# Designing a minibinder against a Xanthomonadales IS200-like transposase

The target is a transposase IS200-like domain-containing protein from Xanthomonadales.

Target sequence: MPRQPRLELPGVPLHVTQRGVNRCAIFLDDEDRHHYRRVLREACRRHGVCVHAFVLMDNHVHLLLSAVQSGVISQALRRAGQAYVQAFNLRHGRCGTLWQGRFKSSLVDSDAYALRVIRYIELNPVRAAMVERPDHYRWSSVHTTSPRFQ

Starting binder sequence: MSELEREVEIYNKIKADIFEEMGDVLEAMEKSGGEEFDRLYDKHEYLMEQYNKVQRAKLEVLKKIAKQ

Folding the sequences together gives this model.
Amino acid sequence: MPRQPRLELPGVPLHVTQRGVNRCAIFLDDEDRHHYRRVLREACRRHGVCVHAFVLMDNHVHLLLSAVQSGVISQALRRAGQAYVQAFNLRHGRCGTLWQGRFKSSLVDSDAYALRVIRYIELNPVRAAMVERPDHYRWSSVHTTSPRFQ
Amino acid sequence: MSELEREVEIYNKIKADIFEEMGDVLEAMEKSGGEEFDRLYDKHEYLMEQYNKVQRAKLEVLKKIAKQ
């Protein structure tokens, strides 16, 4: 069957998930997470994408994004994902795919669901256990004083 | 209310039900690990796909309304 285009609507947040192949880790250390944040931020700024929330787990990511132009979220994520895989492979001496297929997404056009997504992303106990330190906002947006990436 | 508008209302109800289930799955994922987390993660991805299918169907009805 032909692949359906992803639904992106101007001003409506998009909940994005993406997992490593075979549930393998996509972040082996803090430097990997710093690099992912950097390429994601650069791609989102280039394409006019707002990042409302994020969490960078060992083997998957959750993002809440929006934009005023249709299609730019997909472009930003494709750019960031490709840049990250290239850097990850170079840094760790590997080749091949890192992501389990394309990112998955759904529109968040319900305030009730948006709150549950934000709660999961920013208050997830597994995420909290991973931060453990006073630098508690490294891997999640919950502690930033700005809605934008630092 | 026209028949097309009634159809949109039905899709909105289905979407709300899917969102409720997706939220429940997210909460369960928060309290889970190992194989249970993986199963819930796959279920959440399945629900995202179902939501998108219903949303596309709704958009087709809205297009018909706009052409009237």

Every structure and effect on binding described here is computed, and none has been measured.

## Helix 2 and its neighbours

The first candidate is M48W, in the binder's helix 2, where methionine lies against target strand residues H15, T17, K104, S105 and S106. With M48W in place, the target is predicted to be engaged worse than by the starting design, which remains the current lead. The variant cannot be placed reliably on the target, perhaps because the rigid indole is too bulky for this site.

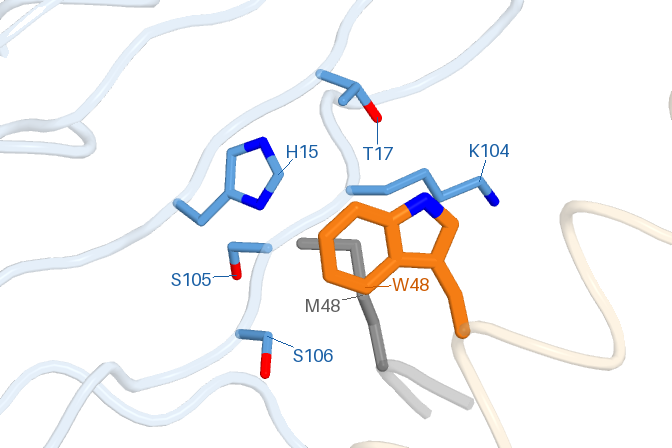
M48W, with the old side chain in gray, the new one in orange, and target H15, T17, K104, S105 and S106 in blue. Dashes in these pictures mark polar contacts in a single prediction; some don't hold up in repeat predictions, and the text doesn't count them.

One turn back, H44Y replaces a histidine that hydrogen bonds to target Y113. Predicted binding is on par with that of the current lead, so histidine stays. Tyrosine keeps the bond and also hydrogen bonds to and rests on target H15, but binder F19 and L26 lose their packing with target D109 and Y113, respectively. The gains and losses may cancel.

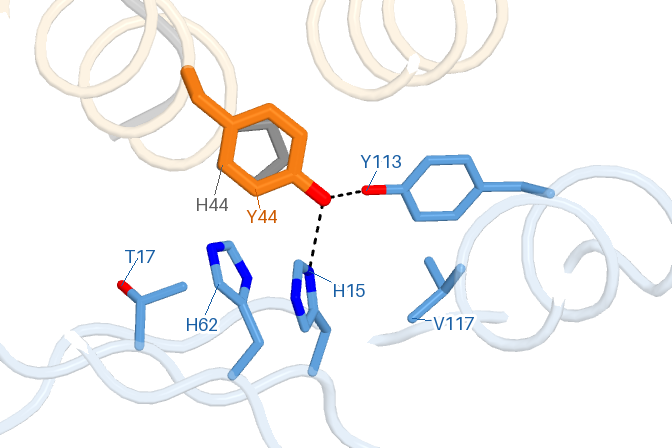
H44Y with target H15, T17, H62, Y113 and V117.

The next candidate combines L26M and Y41R. Binder L26, in helix 1, nestles among target Y113, V117 and Y120, while binder Y41, in helix 2, leans on target R19 and H60. Honestly, the modelled mutant looks like a step backward. No dependable binding mode emerges. An arginine beside target R19 could be repelled, but its effect cannot be separated from the methionine's.

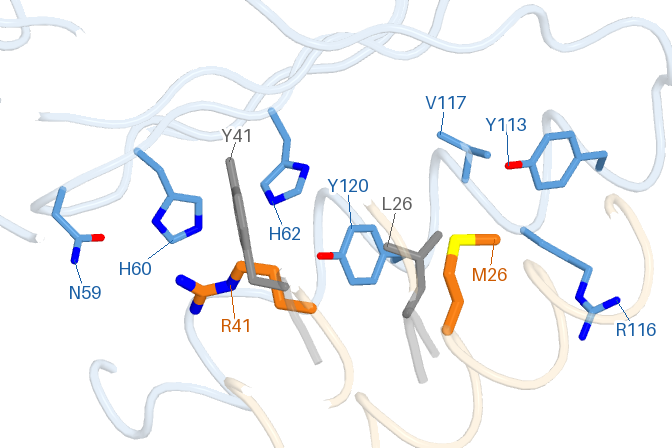
L26M and Y41R with target residues including H60, Y113, V117 and Y120.

E49K reverses the charge of a helix 2 glutamate that only grazes target K104. With this substitution, predicted affinity will probably stay put, and the change is not kept. Lysine finds no lasting partner, and binder M48 slips off target T17. Position 49 seems too peripheral for its charge to matter much.

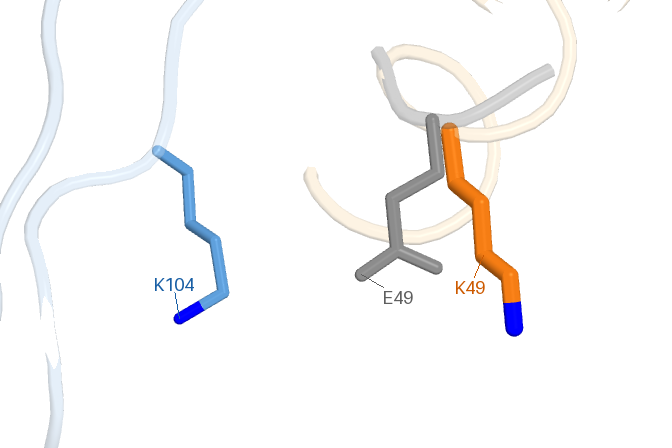
E49K with target K104.

L26D and D38P alter the leucine seated on target Y113, V117 and Y120 and a helix 2 aspartate salt-bridged to target R23. Computed against the current lead, the pair is negative for binding. The binder's placement is too uncertain to read contacts from. Either could be responsible, since aspartate brings charge into a hydrophobic patch, while proline removes an acid and may distort the helix.

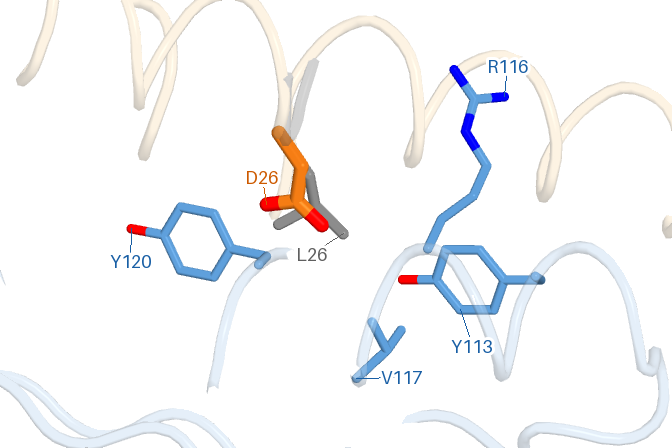
L26D, laid onto the earlier design's pose, with target Y113, R116, V117 and Y120.

## Around target R19 and H60

D42W and E45Y replace helix 2 acids that form salt bridges with target R19. The aspartate also pairs with target R23, and the glutamate lies along target K104. With these aromatics in place, modelled engagement is worse than for the current lead. The complex has no well-defined arrangement, plausibly because large neutral rings are poor substitutes for carboxylates on so basic a surface.

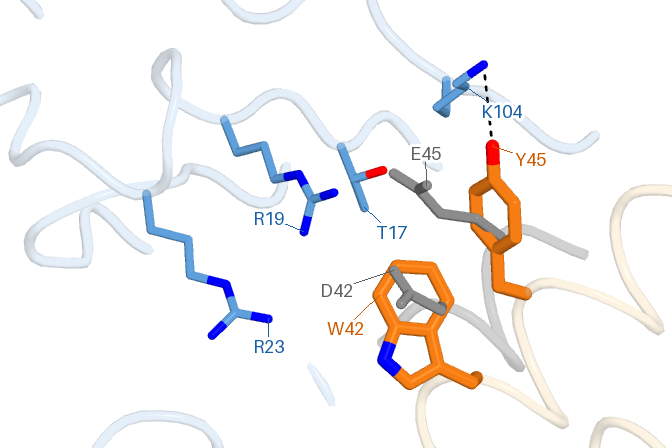
D42W and E45Y with target T17, R19, R23 and K104.

F37Y and Y41M also sit in helix 2, where the phenylalanine touches target H60 and the tyrosine covers target R19 and H60. Predicted binding after these substitutions is better than that of the current lead, and both are carried forward. Binder Y37 keeps its packing and adds hydrogen bonds to target H60 and Y120, while M41 retains its predecessor's partners. Binder D42 loses its bridge to target R23, and binder M48 its contact with target T17. The new hydroxyl is an attractive explanation, though this candidate does not isolate it.

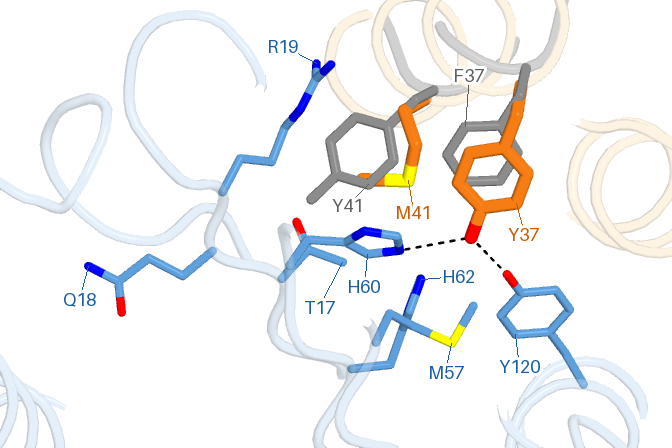
F37Y and Y41M with target residues including R19, H60, H62 and Y120.

## Target S105 to D109 and other contact sites

Farther along helix 2, Y51H replaces a tyrosine that hydrogen bonds to target D109. Frankly, in the prediction this mutant looks like a large improvement, and it becomes the current lead. Histidine bonds to target S106 instead, binder Q55 gains contact with target L107, and binder D42 recovers its bridge to target R23. The smaller ring may let the helix settle more comfortably, although these modest changes do not fully explain so large a gain.

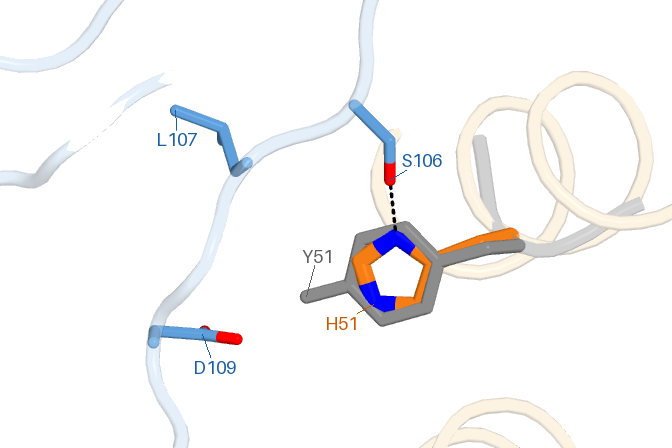
Y51H with target S106, L107 and D109.

K15H and D42N change the helix 1 lysine that pairs with target D109 and the helix 2 aspartate that pairs with target R19 and R23. Affinity is expected to decrease sharply. The new histidine hardly reaches target D109, and the asparagine keeps only a hydrogen bond to target R19. Binder Q55 also abandons target L7 and L107 to bond with target D109. Lost charge pairing is the likely cost, though each site's share is unknown.

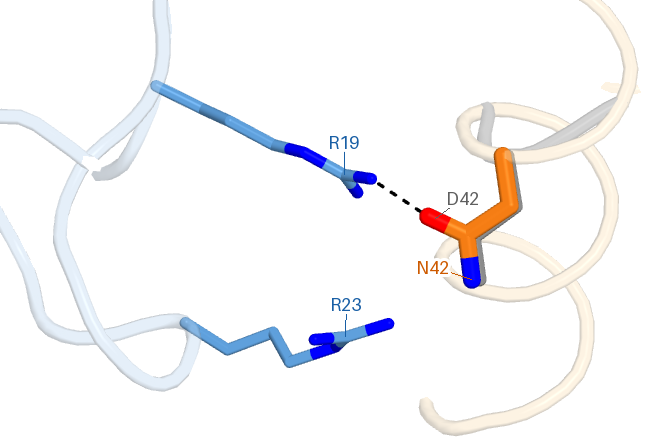
D42N with target R19 and R23.

M29L comes with N52L. Binder M29, in helix 1, rests on target Y120, while binder N52, in helix 2, touches target L7 and hydrogen bonds to the backbone of target S105. Against the current lead, the computed outcome is strongly negative for binding. Each leucine preserves the packing, but the backbone bond disappears and binder R56 comes away from target L7. I suspect the missing amide, though M29L may contribute.

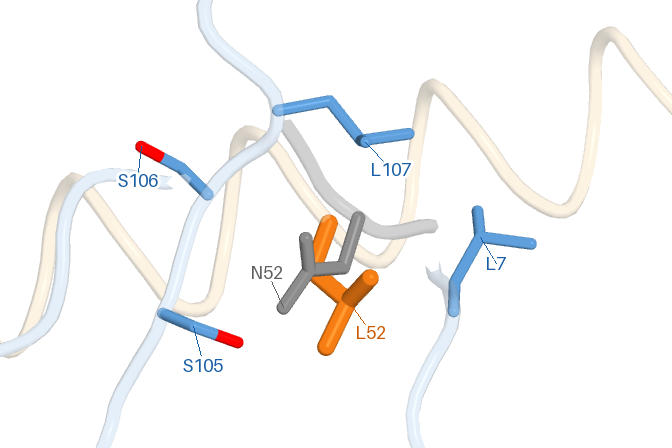
N52L with target L7, S105, S106 and L107.

## The target's helical face and basic patch

L26I and D38E modify the leucine against target Y113, V117 and Y120 and the aspartate that, in the current lead, simply leans on target R23. With both in place, the target is predicted to be engaged far worse. Glutamate forms salt bridges with target R19 and R23 and a hydrogen bond with target N59, while isoleucine loses target V117. Branching nearer the backbone may spoil the hydrophobic fit, or the longer acid may carry a cost its contacts do not reveal.

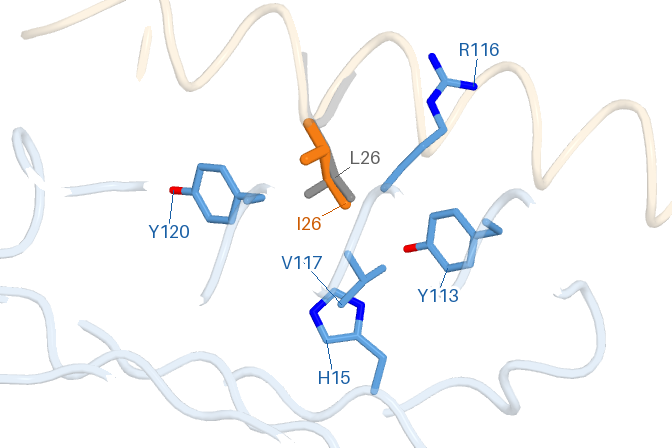
L26I with target H15, Y113, R116, V117 and Y120.

E30D shortens a helix 1 glutamate that pairs with target R119 and touches Y120, and the accompanying M48G removes the side chain covering target H15 and K104 to S106. Modelled binding is worse than that of the current lead. Aspartate contacts target R127 instead, glycine scarcely meets target S106, and binder H51 loses its bond there. Both replacements may be too short, and glycine could also loosen helix 2.

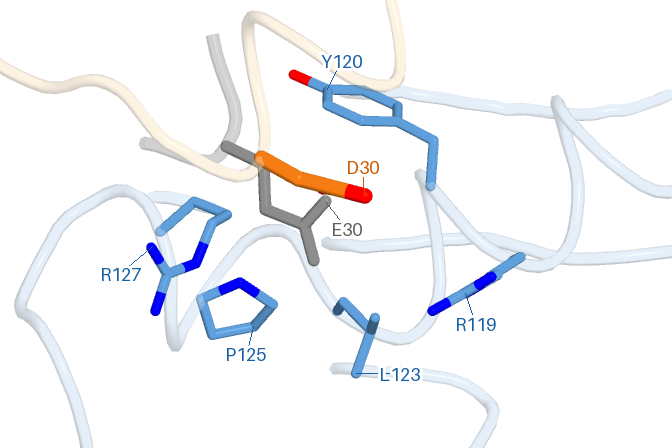
E30D with target R119, Y120, L123, P125 and R127.

D38E now appears with E45W. Binder D38 lies against target R23, and binder E45 bridges to target R19 while touching K104. In the model, this mutant honestly looks like a step backward. Binder E38 again reaches target R19, R23 and N59, and tryptophan spreads over target T17, R19 and K104, hydrogen bonding to the threonine. The added contacts may not repay the salt bridge lost at position 45, but D38E, shared with the previous candidate, is also a suspect.

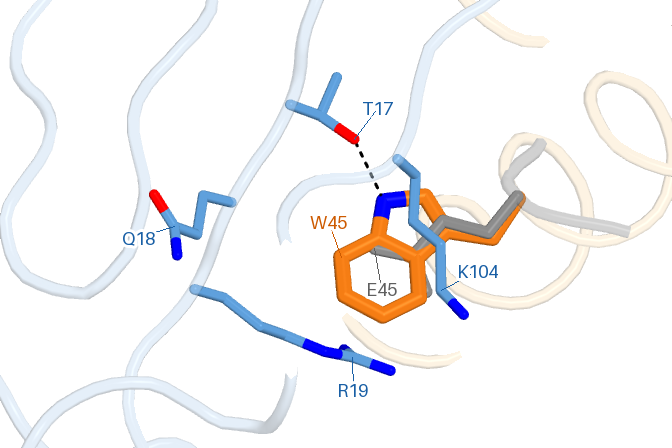
E45W with target T17, Q18, R19 and K104.

In helix 1, F19T and E20Q replace a phenylalanine lying across target D109, S110 and Y113 and a glutamate paired with target R116. Predicted affinity will probably increase, and both substitutions join the current lead. Threonine touches only target Y113, glutamine just brushes target R116, and binder H51 loses its bond to target S106. Farther away, binder S32 gains a backbone hydrogen bond to target R127, and binder Y37 gains packing with target Y120 and a bond to N124. The local contacts do not explain the gain, so perhaps the binder seats better elsewhere.

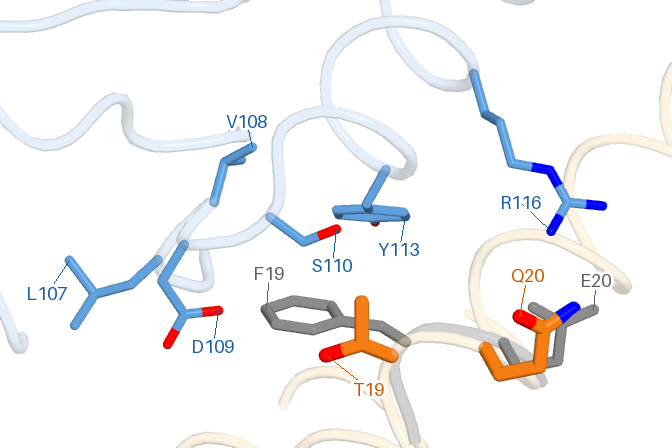
F19T and E20Q with target residues including D109, S110, Y113 and R116.

## Helix 2 toward target L107

Q55M and A57K change a glutamine lying against target L7 and L107 and an alanine with no regular target partner, both in helix 2. Computed against the current lead, the result is negative for binding. Methionine keeps the same neighbours and lysine finds none, but the contacts just gained by binder S32 and Y37 vanish. A shift in the binder's seating is possible, as nothing local accounts for the loss.

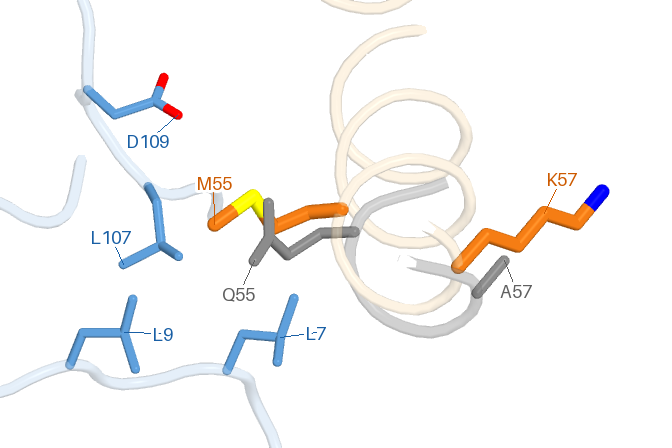
Q55M and A57K with target L7, L9, L107 and D109.

Next are E45N and H51K. Binder E45 now contacts target T17 as well as R19 and K104, while binder H51 only skims target S106, L107 and D109. With this pair in place, predicted engagement is worse than for the current lead. Lysine gains a salt bridge to target D109 and a bond to the target L107 backbone. Asparagine, however, loses the bridge to target R19, and binder R56 loses its bond to the target P5 backbone. As with the aromatic replacements at 45, the missing negative charge is a plausible cause.

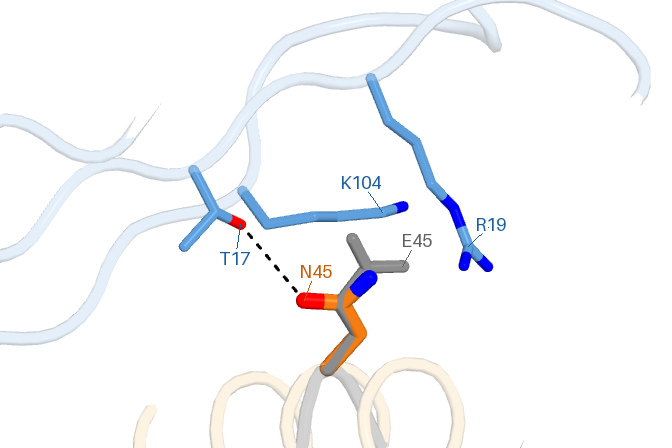
E45N with target T17, R19 and K104.

## Along target Y113 to R127

Y37F removes only the hydroxyl from a binder tyrosine that hydrogen bonds to target H60, Y120 and N124 and presses against target H60, Y120 and R127. Predicted binding is worse than that of the current lead. Phenylalanine retains just the packing with target H60, and binder S32 lets go of target R127. This isolates the hydroxyl and supports the idea that it helped when F37Y arrived with Y41M.

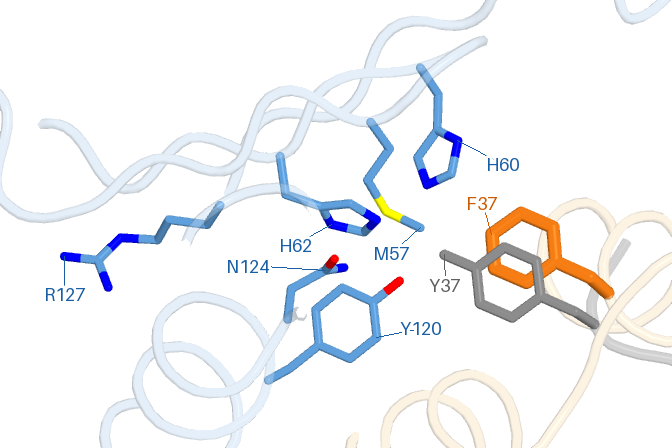
Y37F with target residues including H60, Y120, N124 and R127.

G23A adds a methyl group to a helix 1 glycine whose backbone hydrogen bonds to target R116. Honestly, the modelled mutant looks like a wash, so glycine stays. Alanine touches target Y113, but the backbone bond goes, as do the salt bridges from binder D24 and E27 to target R116. The new packing and alanine's preference for helices may offset those losses.

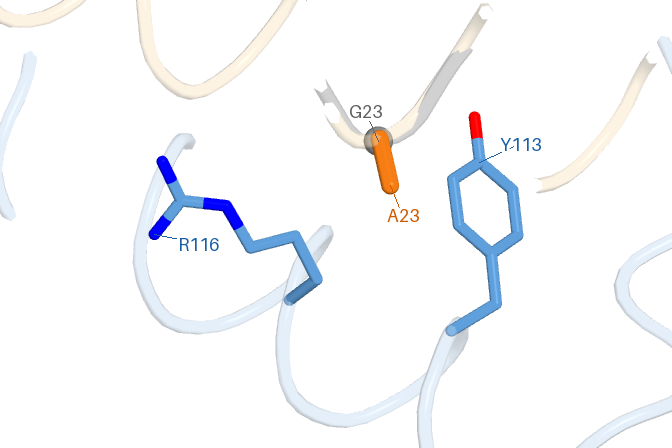
G23A with target Y113 and R116.

## The whole interface

The best design carries F19T, E20Q, F37Y, Y41M and Y51H. It is predicted to bind far better than the starting design, with a confidently modelled interface.

Final binder sequence: MSELEREVEIYNKIKADITQEMGDVLEAMEKSGGEEYDRLMDKHEYLMEQHNKVQRAKLEVLKKIAKQ

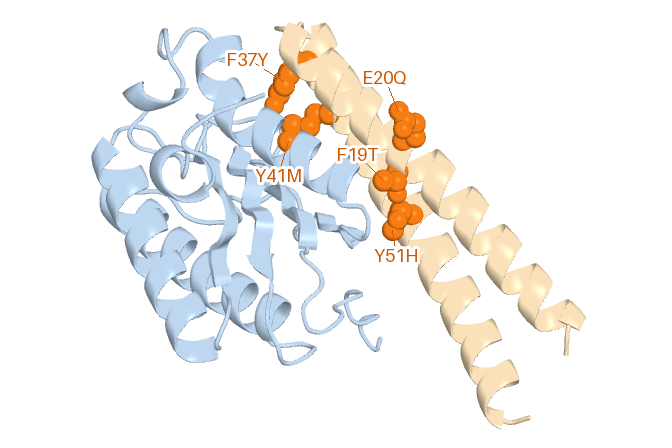
The final complex, with the target in pale blue, the binder in pale orange and the side chains that differ from the start as orange spheres.

The predictions favor a binder whose helix 1 covers target Y113, V117 and Y120 with the hydrophobic side chains of binder M22, L26 and M29, flanked by acids at 24, 27 and 30 for target R116 and R119. Lysine at binder position 15 pairs with target D109. Position 19 needs no large ring, at least when threonine there is accompanied by glutamine at 20.

On helix 2, the clearest individual preferences are tyrosine at 37, whose hydroxyl reaches target H60, Y120 and N124, and histidine over tyrosine at 51, although that histidine ends with no firm contact. The predictions also favor keeping binder D38, D42 and E45 opposite target R19 and R23, and flexible methionines at 41 and 48 against the target strands. Binder N52, Q55 and R56 hold the far end, through packing around target L7 and hydrogen bonds to the target backbone.

They disfavor tryptophan at 48 and removal of the hydroxyl at 37. With less certainty, because the substitutions came in pairs, they argue against neutralizing binder D42 or E45, replacing L26, D38 or N52, and shortening E30 or M48. Additional contacts alone are a poor guide on this target, where the predictions appear to reward matched charge and side chains of fitting size.